The binder, an antibody Fv, covers a surface of helices, strands and a tyrosine-rich loop on a Beijerinckiaceae aldehyde dehydrogenase, of which this sequence may be a single domain.

Target: MAEKRVVDEGNQDDMGRILGYYVYADTEIWFEDDKVSRKDGPAVITPDGVERYYVNGKEITVEVRDFFAEHRWNPKKALSTPEKVAAFQEKFCK

Starting Fv: VH: QVQLQESGAEVMKPGASVKISCKATGYTFTDSIMEWMKQRPGGGLEYIGEILTNLGVAYYNEKFKGKATFTADTSSNTAYMQLSSLTSEDSAVYYCARRYRGPRYWGQGTTLTVSS VL: DIELTQSPATLSVTPGDSVSLSCRASQSVGSSLHWYQQKSHEPPRLLIKYASTLASGIPSRFSGSGSGTDFTLSINSVETEDFGMYFCGQTLRFPITFGGGTKLEIK

A model of the two together, with the target as the first chain:
Amino acid sequence: MAEKRVVDEGNQDDMGRILGYYVYADTEIWFEDDKVSRKDGPAVITPDGVERYYVNGKEITVEVRDFFAEHRWNPKKALSTPEKVAAFQEKFCK
Amino acid sequence: QVQLQESGAEVMKPGASVKISCKATGYTFTDSIMEWMKQRPGGGLEYIGEILTNLGVAYYNEKFKGKATFTADTSSNTAYMQLSSLTSEDSAVYYCARRYRGPRYWGQGTTLTVSS
Amino acid sequence: DIELTQSPATLSVTPGDSVSLSCRASQSVGSSLHWYQQKSHEPPRLLIKYASTLASGIPSRFSGSGSGTDFTLSINSVETEDFGMYFCGQTLRFPITFGGGTKLEIK
Repeated sequence: MAEKRVVDEGNQDDMGRILGYYVYADTEIWFEDDKVSRKDGPAVITPDGVERYYVNGKEITVEVRDFFAEHRWNPKKALSTPEKVAAFQEKFCK
Repeated sequence: QVQLQESGAEVMKPGASVKISCKATGYTFTDSIMEWMKQRPGGGLEYIGEILTNLGVAYYNEKFKGKATFTADTSSNTAYMQLSSLTSEDSAVYYCARRYRGPRYWGQGTTLTVSS
Repeated sequence: DIELTQSPATLSVTPGDSVSLSCRASQSVGSSLHWYQQKSHEPPRLLIKYASTLASGIPSRFSGSGSGTDFTLSINSVETEDFGMYFCGQTLRFPITFGGGTKLEIK
């Protein structure tokens, strides 16, 4: 199960080191097994609402966007049902 | 060795558009963020914005929305900034810079002169 | 936007003097404040990251302190190569903003 952390003035450097670049305050980041990872939604959400996908520490945002487009899913609602989450996990989490 | 090579100096007329390039070598282009800064005579630095090179997603300082447009070409490891509707206020040195875990690396700067 | 105010605007010193440069933020930036040196016709060079961490290759005569809203860059025994412009910049919140700079010049 993934744990959400929110970037603030106390942890920004640590979060940036993990992601490999600066992240602004209020960025939401999900962790599983000490890696950036989330299996039922975006693992990084910026203050401007940009969603990035990670599984086991690897960014797969481009691949996920292609998968949503292939299924004609609206990116904003793509993982809104158990069935869509299961399909996502079958594709990216094996 | 990380290097950022910007395109050469430009002299432009008001109302024109210009595209400044920033070619990256010595690192994985898609693992970092490319930043753009403006420095006018007299020294102040202004942050124009940034582009996530793997996604092509750009964030702009509100002051530069409609003025600047960022793109990235991952096949040539080159980031671009286009400045539109040029005025004399756009005359400045423009820097690209790489944001990464270690030291920020800056391009050498591109001088833009807008005159009639 | 977070405004950064640097003082003094100009600091005239003799080589060998020790100096302190101030940067104040309009709201807290925690430790997400960095210092840059810029010499004539060159891009800025990172000196101090995250308020107090010396960047790689920077002489130990440079040091930084502060957190929140008040920050100081100190140079022990200024050398001739240290003359130029010094900027602070914050990275906690978009857009990244910079101070107006302090010019360090020979007296």

Every structure and effect on binding here is computed, not measured. Numbering is sequential along each chain; binder residues are marked VH or VL, and unmarked residues are the target's.

## Mutant 1

VH R99Y and VH R101Y come with VL S31V and VL F94Y. VH R99 lies against Y21 and Y22 and hydrogen-bonds to Y24, VH R101 touches G20, and VL F94 meets Y24. With these substitutions, the binder likely ranks below the parent, the best design so far.

VH Y101 reaches D13, G16 and R17, but VH Y99 keeps only Y22. Losing its other two tyrosine contacts may outweigh the gains.

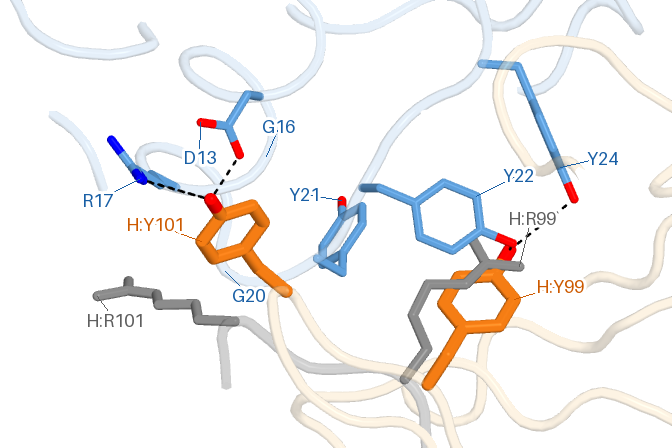
VH R101Y and VH R99Y near D13, Y22 and Y24, with old side chains gray, new ones orange and target residues blue. Dashes in these pictures mark polar contacts in a single prediction; some don't hold up in repeat predictions, and the text doesn't count them.

## Mutant 2

VH R99K and VH R101K replace the same arginines, alongside VH N54Q and VL I96Y, where contact is marginal. Introducing them is predicted to lower binding sharply.

The Fv finds no reliable pose, so contacts cannot identify a cause.

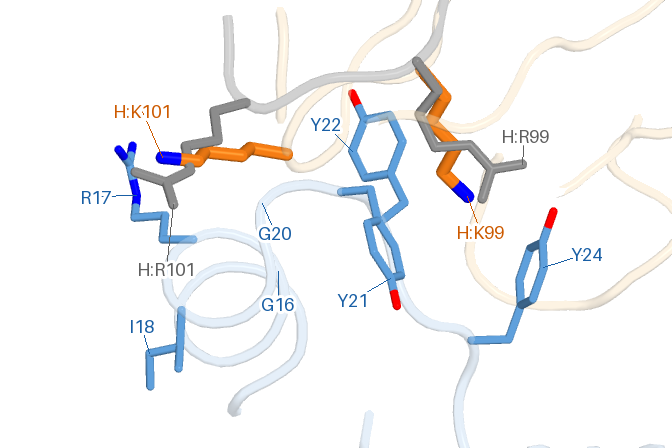
VH R101K and VH R99K near G20, Y21 and Y22, overlaid on the parent's pose.

## Mutant 3

VH R101E, VL Y50V, VL T91H and VL R93E change residues that contact G20, D13, Q12 and D26, respectively. Should they be adopted, the target is expected to be held far more weakly.

Placement is uncertain. Charge repulsion is plausible, since glutamate replaces the arginine salt-bridged to D26.

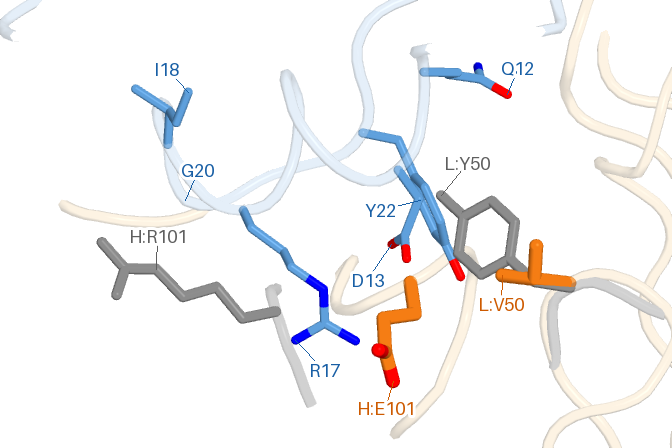
VH R101E and VL Y50V near D13 and G20, overlaid on the parent's pose.

## Mutant 4

VH Y59M replaces a tyrosine that bonds to T46 and touches V50, while VH R99K, VH R101Q and VH G102K alter CDR-H3 beside the tyrosine loop. This sequence is predicted to bind more tightly and becomes the parent.

VH M59 rests on D48, VH K99 keeps all three tyrosine contacts, and VH K102 has no steady partner. VH Q101 lies along G16 and R17 and pairs its backbone with G20. That closer fit may help, though no substitution is isolated.

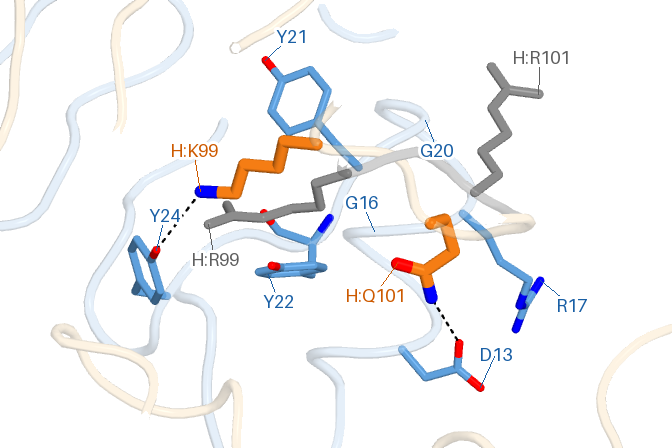
VH R101Q and VH R99K with G16, R17, G20 and Y22.

## Mutant 5

VH I33R changes a residue resting on Y21; VL S28D, VL S31W and VL S32N change serines facing E9 and Q12. Against the parent, this mutant ranks far lower in predicted binding.

No convincing complex emerges. Arginine may crowd Y21, and aspartate may repel E9.

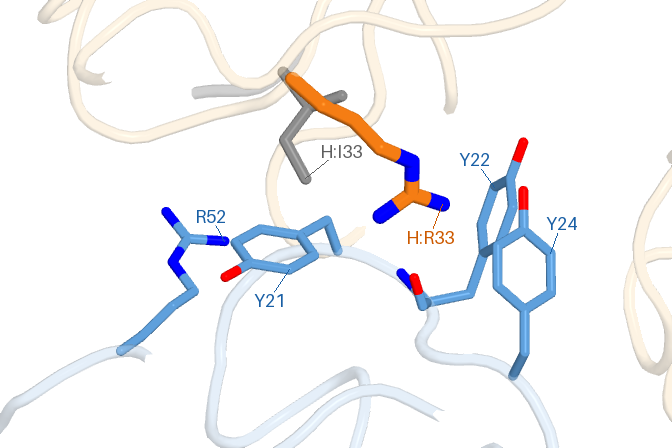
VH I33R near Y21 and R52, superposed on the parent's pose.

## Mutant 6

VH M59Y and VH Q101S alter the contacts with D48 and with G16, R17 and G20, joined by VL G30S near E9 and VL F94L on Y24. Predicted affinity falls steeply.

The pose is unresolved, but the smaller side chains at VH 101 and VL 94 could give up useful packing.

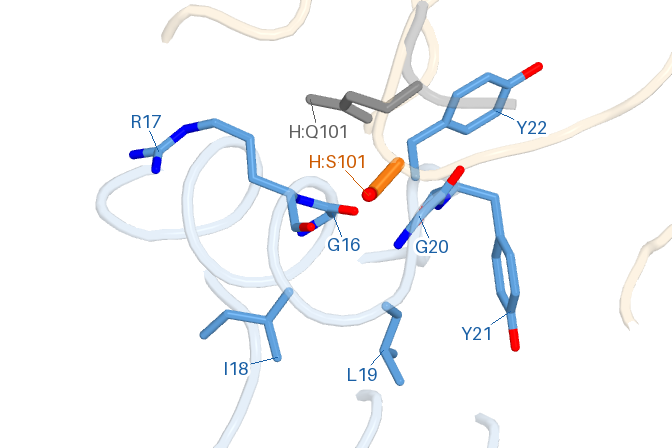
VH Q101S near G16, R17 and G20, superposed on the parent's pose.

## Mutant 7

VL I96Y alone enlarges a residue tucked against Y22 and Y24. With it, the binder likely ranks far below the parent.

No dependable pose remains. The ring probably does not fit, which could also account for mutant 2.

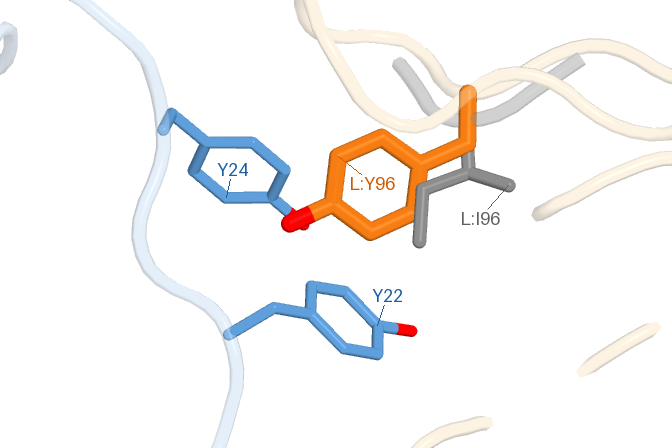
VL I96Y beside Y22 and Y24, placed in the parent's pose.

## Mutant 8

VH E50L replaces a glutamate that both touches and hydrogen-bonds to Y24. Introducing it is expected to weaken binding greatly.

The resulting geometry is uncertain. Leucine's side chain cannot accept a hydrogen bond, suggesting that Y24 needs a polar partner here.

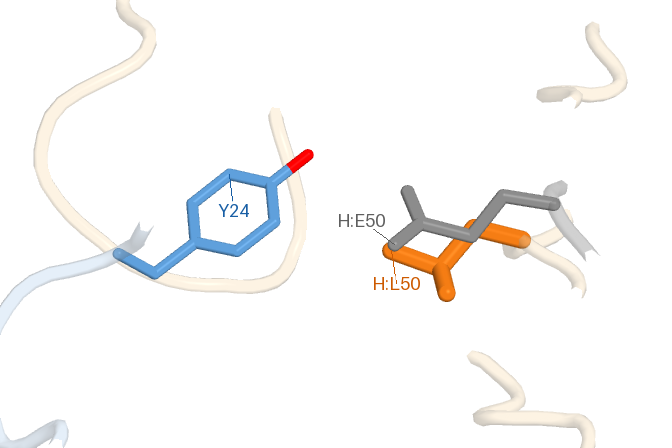
VH E50L beside Y24.

## Mutant 9

VH L55F enlarges the residue on T61 and R65, while VL S28T and VL G30N alter the loop bonded to E9. If these are adopted, the modelled hold on the target is much weaker.

Added bulk at either site could be responsible, but there is no trustworthy pose to check.

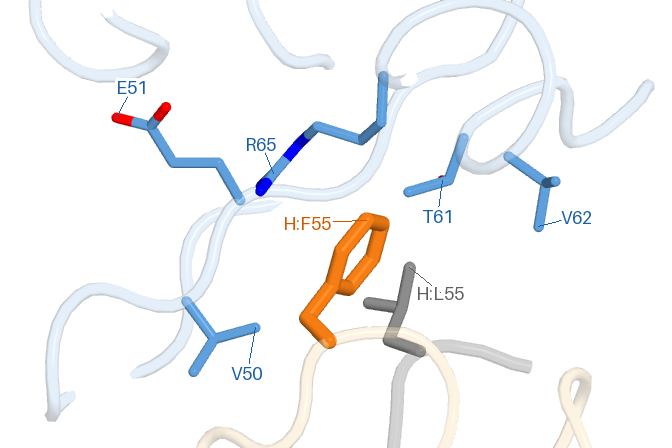
VH L55F with T61, V62 and R65.

## Mutant 10

VH M59Q puts an amide where methionine lies against D48. This sequence is predicted to bind far more loosely.

The Fv has no clear placement. The side chains are similar in length, so methionine's nonpolar character probably matters.

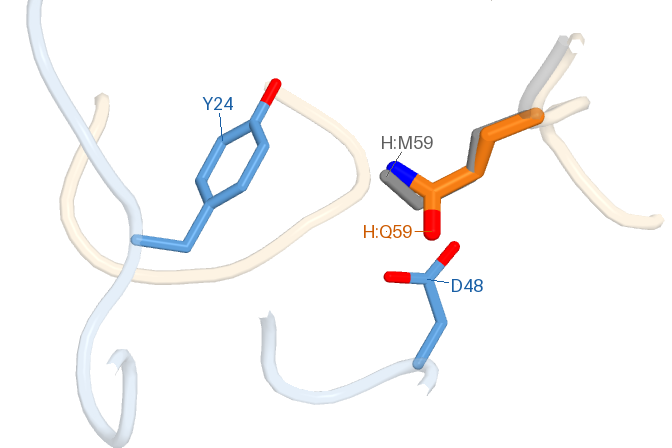
VH M59Q near Y24 and D48, placed in the parent's pose.

## Mutant 11

VH E50H, VH M59F and VL T91V change partners of Y24, D48 and Y22, respectively; VH Y100T changes a residue grazing the tyrosine loop. Compared with the parent, the mutant ranks much lower in computed binding.

VH F59 adds V50 and VL V91 keeps the old contacts, but VH I33 leaves Y21. VH H50 touches Y24 without the hydrogen bond, a likely cost given mutant 8.

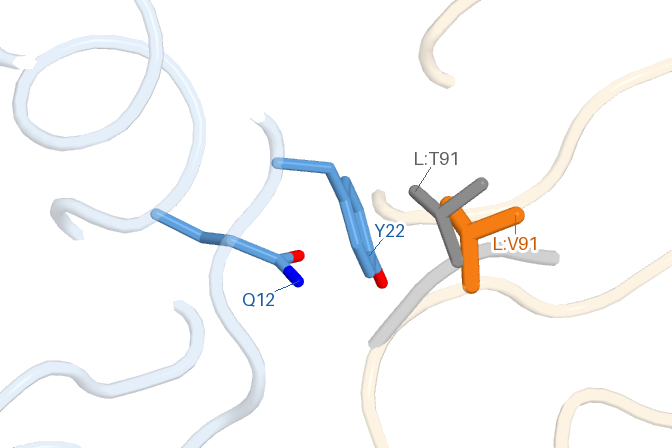
VL T91V with Q12 and Y22.

## Mutant 12

VH I33P replaces the isoleucine against Y21. Predicted affinity rises, and this becomes the parent.

Proline still meets Y21, and VH K99 gains a bond to the Y22 backbone, although packing on R52 and V62 is lost. The compact, rigid ring may seat the tyrosine loop better.

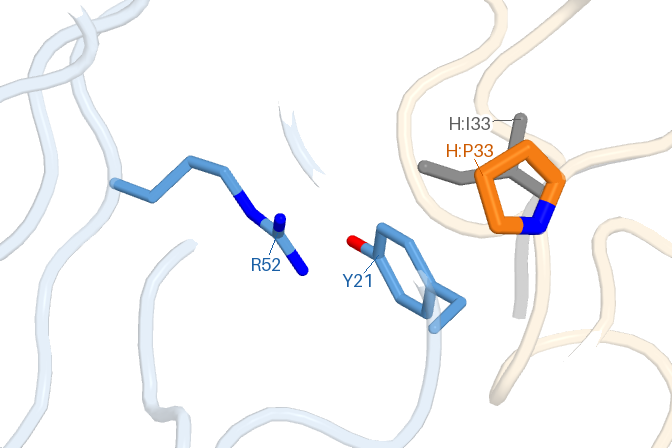
VH I33P with Y21 and R52.

## Mutant 13

VH Y100S removes a ring that only brushes G20, Y21 and Y22. With it, the binder is expected to rank far below the parent.

Serine makes no steady contact, and VL G30 loses its backbone bond to E9. The local contacts do not explain so large a drop.

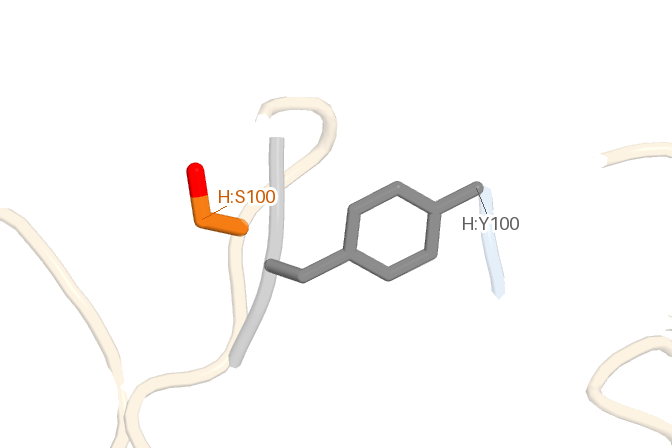
VH Y100S, with the parent overlaid on the mutant's pose.

## Mutant 14

VH Q101K changes a residue now only skimming the target; VL G30S, VL T91D and VL F94L change partners of E9, Y22 and Y24, respectively. Introducing them is predicted to reduce binding severely.

VL D91 gains bonds to Y22, but VH E35 loses its own, and VH P33 and VH K99 leave Y21. VH K101 has no lasting contact. The loop seems to gain VL contacts at the expense of VH.

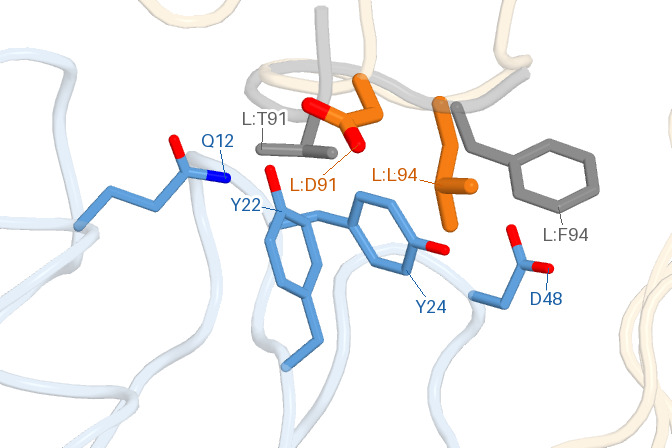
VL T91D and VL F94L with Q12, Y22 and Y24.

## Mutant 15

VH L52K and VL S31T alter glancing contacts, while VL R93Y replaces the arginine that covers A25 and pairs with D26. Should they be adopted, the target is expected to be held much more weakly.

The Fv shifts, putting VL Y93 on P82 and VL T31 on Q89 and C93. As in mutant 3, losing the salt bridge may remove an anchor.

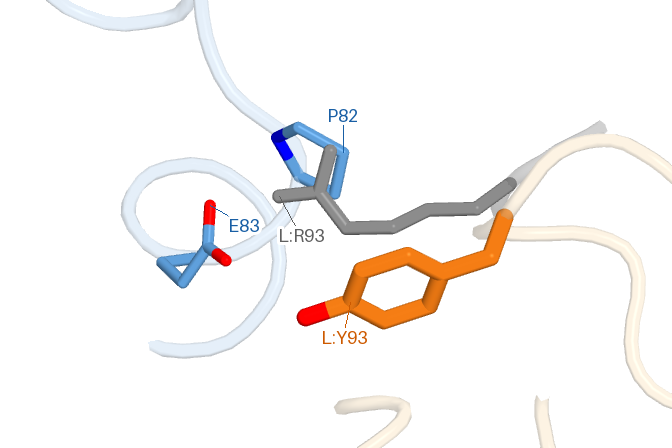
VL R93Y near P82 and E83, with the parent overlaid on the mutant's pose.

## Mutant 16

VH S32N and VH Y100S change residues grazing Y21; VH P103D changes one without steady contact. This sequence is predicted to bind more tightly and is kept.

The new residues hardly touch the target, but VH Q101 gains packing on Y21, VH R104 bonds to Y22, and VL T91 adds a bond to Q12. Since VH Y100S alone is strongly disfavored, one or both companions probably reshape CDR-H3.

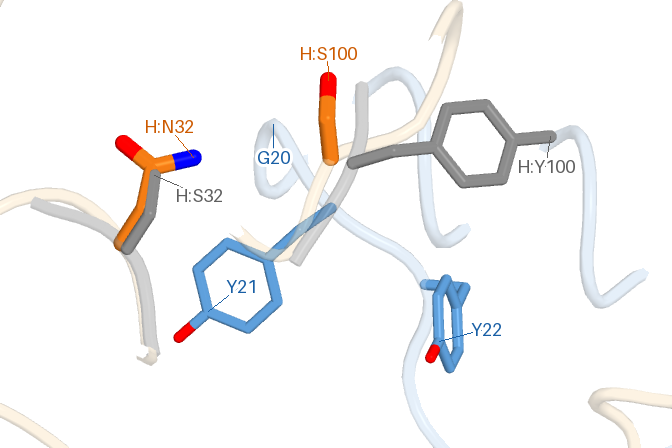
VH Y100S and VH S32N with G20, Y21 and Y22.

## What the target wants

Mutant 16 is the best design, far above the start in predicted binding, with a confidently modelled interface. It carries the substitutions of mutants 4, 12 and 16, all in VH.

Final Fv: VH: QVQLQESGAEVMKPGASVKISCKATGYTFTDNPMEWMKQRPGGGLEYIGEILTNLGVAMYNEKFKGKATFTADTSSNTAYMQLSSLTSEDSAVYYCARKSQKDRYWGQGTTLTVSS VL: DIELTQSPATLSVTPGDSVSLSCRASQSVGSSLHWYQQKSHEPPRLLIKYASTLASGIPSRFSGSGSGTDFTLSINSVETEDFGMYFCGQTLRFPITFGGGTKLEIK

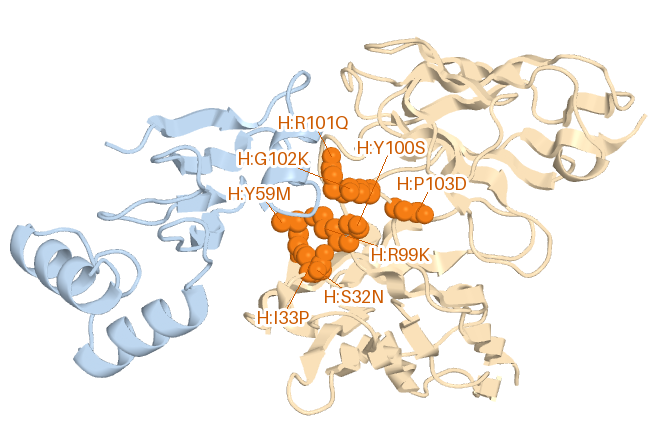
The final complex, target pale blue and binder pale orange, with substituted side chains as orange spheres.

The predictions favor a close fit around Y21, Y22 and Y24: compact proline at VH 33, lysine at VH 99, hydrogen-bonding glutamates at VH 35 and VH 50, and hydrophobic VL F94 and VL I96. Around that core they favor neutral, polar VH Q101 along the helix, nonpolar VH M59 and VH L55, small CDR-L1 residues facing E9 and Q12, and positive VL R93 opposite D26. Several of these preferences rest only on contacts or combined substitutions.

The clearest things to avoid are tyrosine's bulk at VL 96, losing the carboxylate at VH 50, and an amide at VH 59. Serine at VH 100 is favored only in company, so CDR-H3 substitutions are best judged together with their neighbors.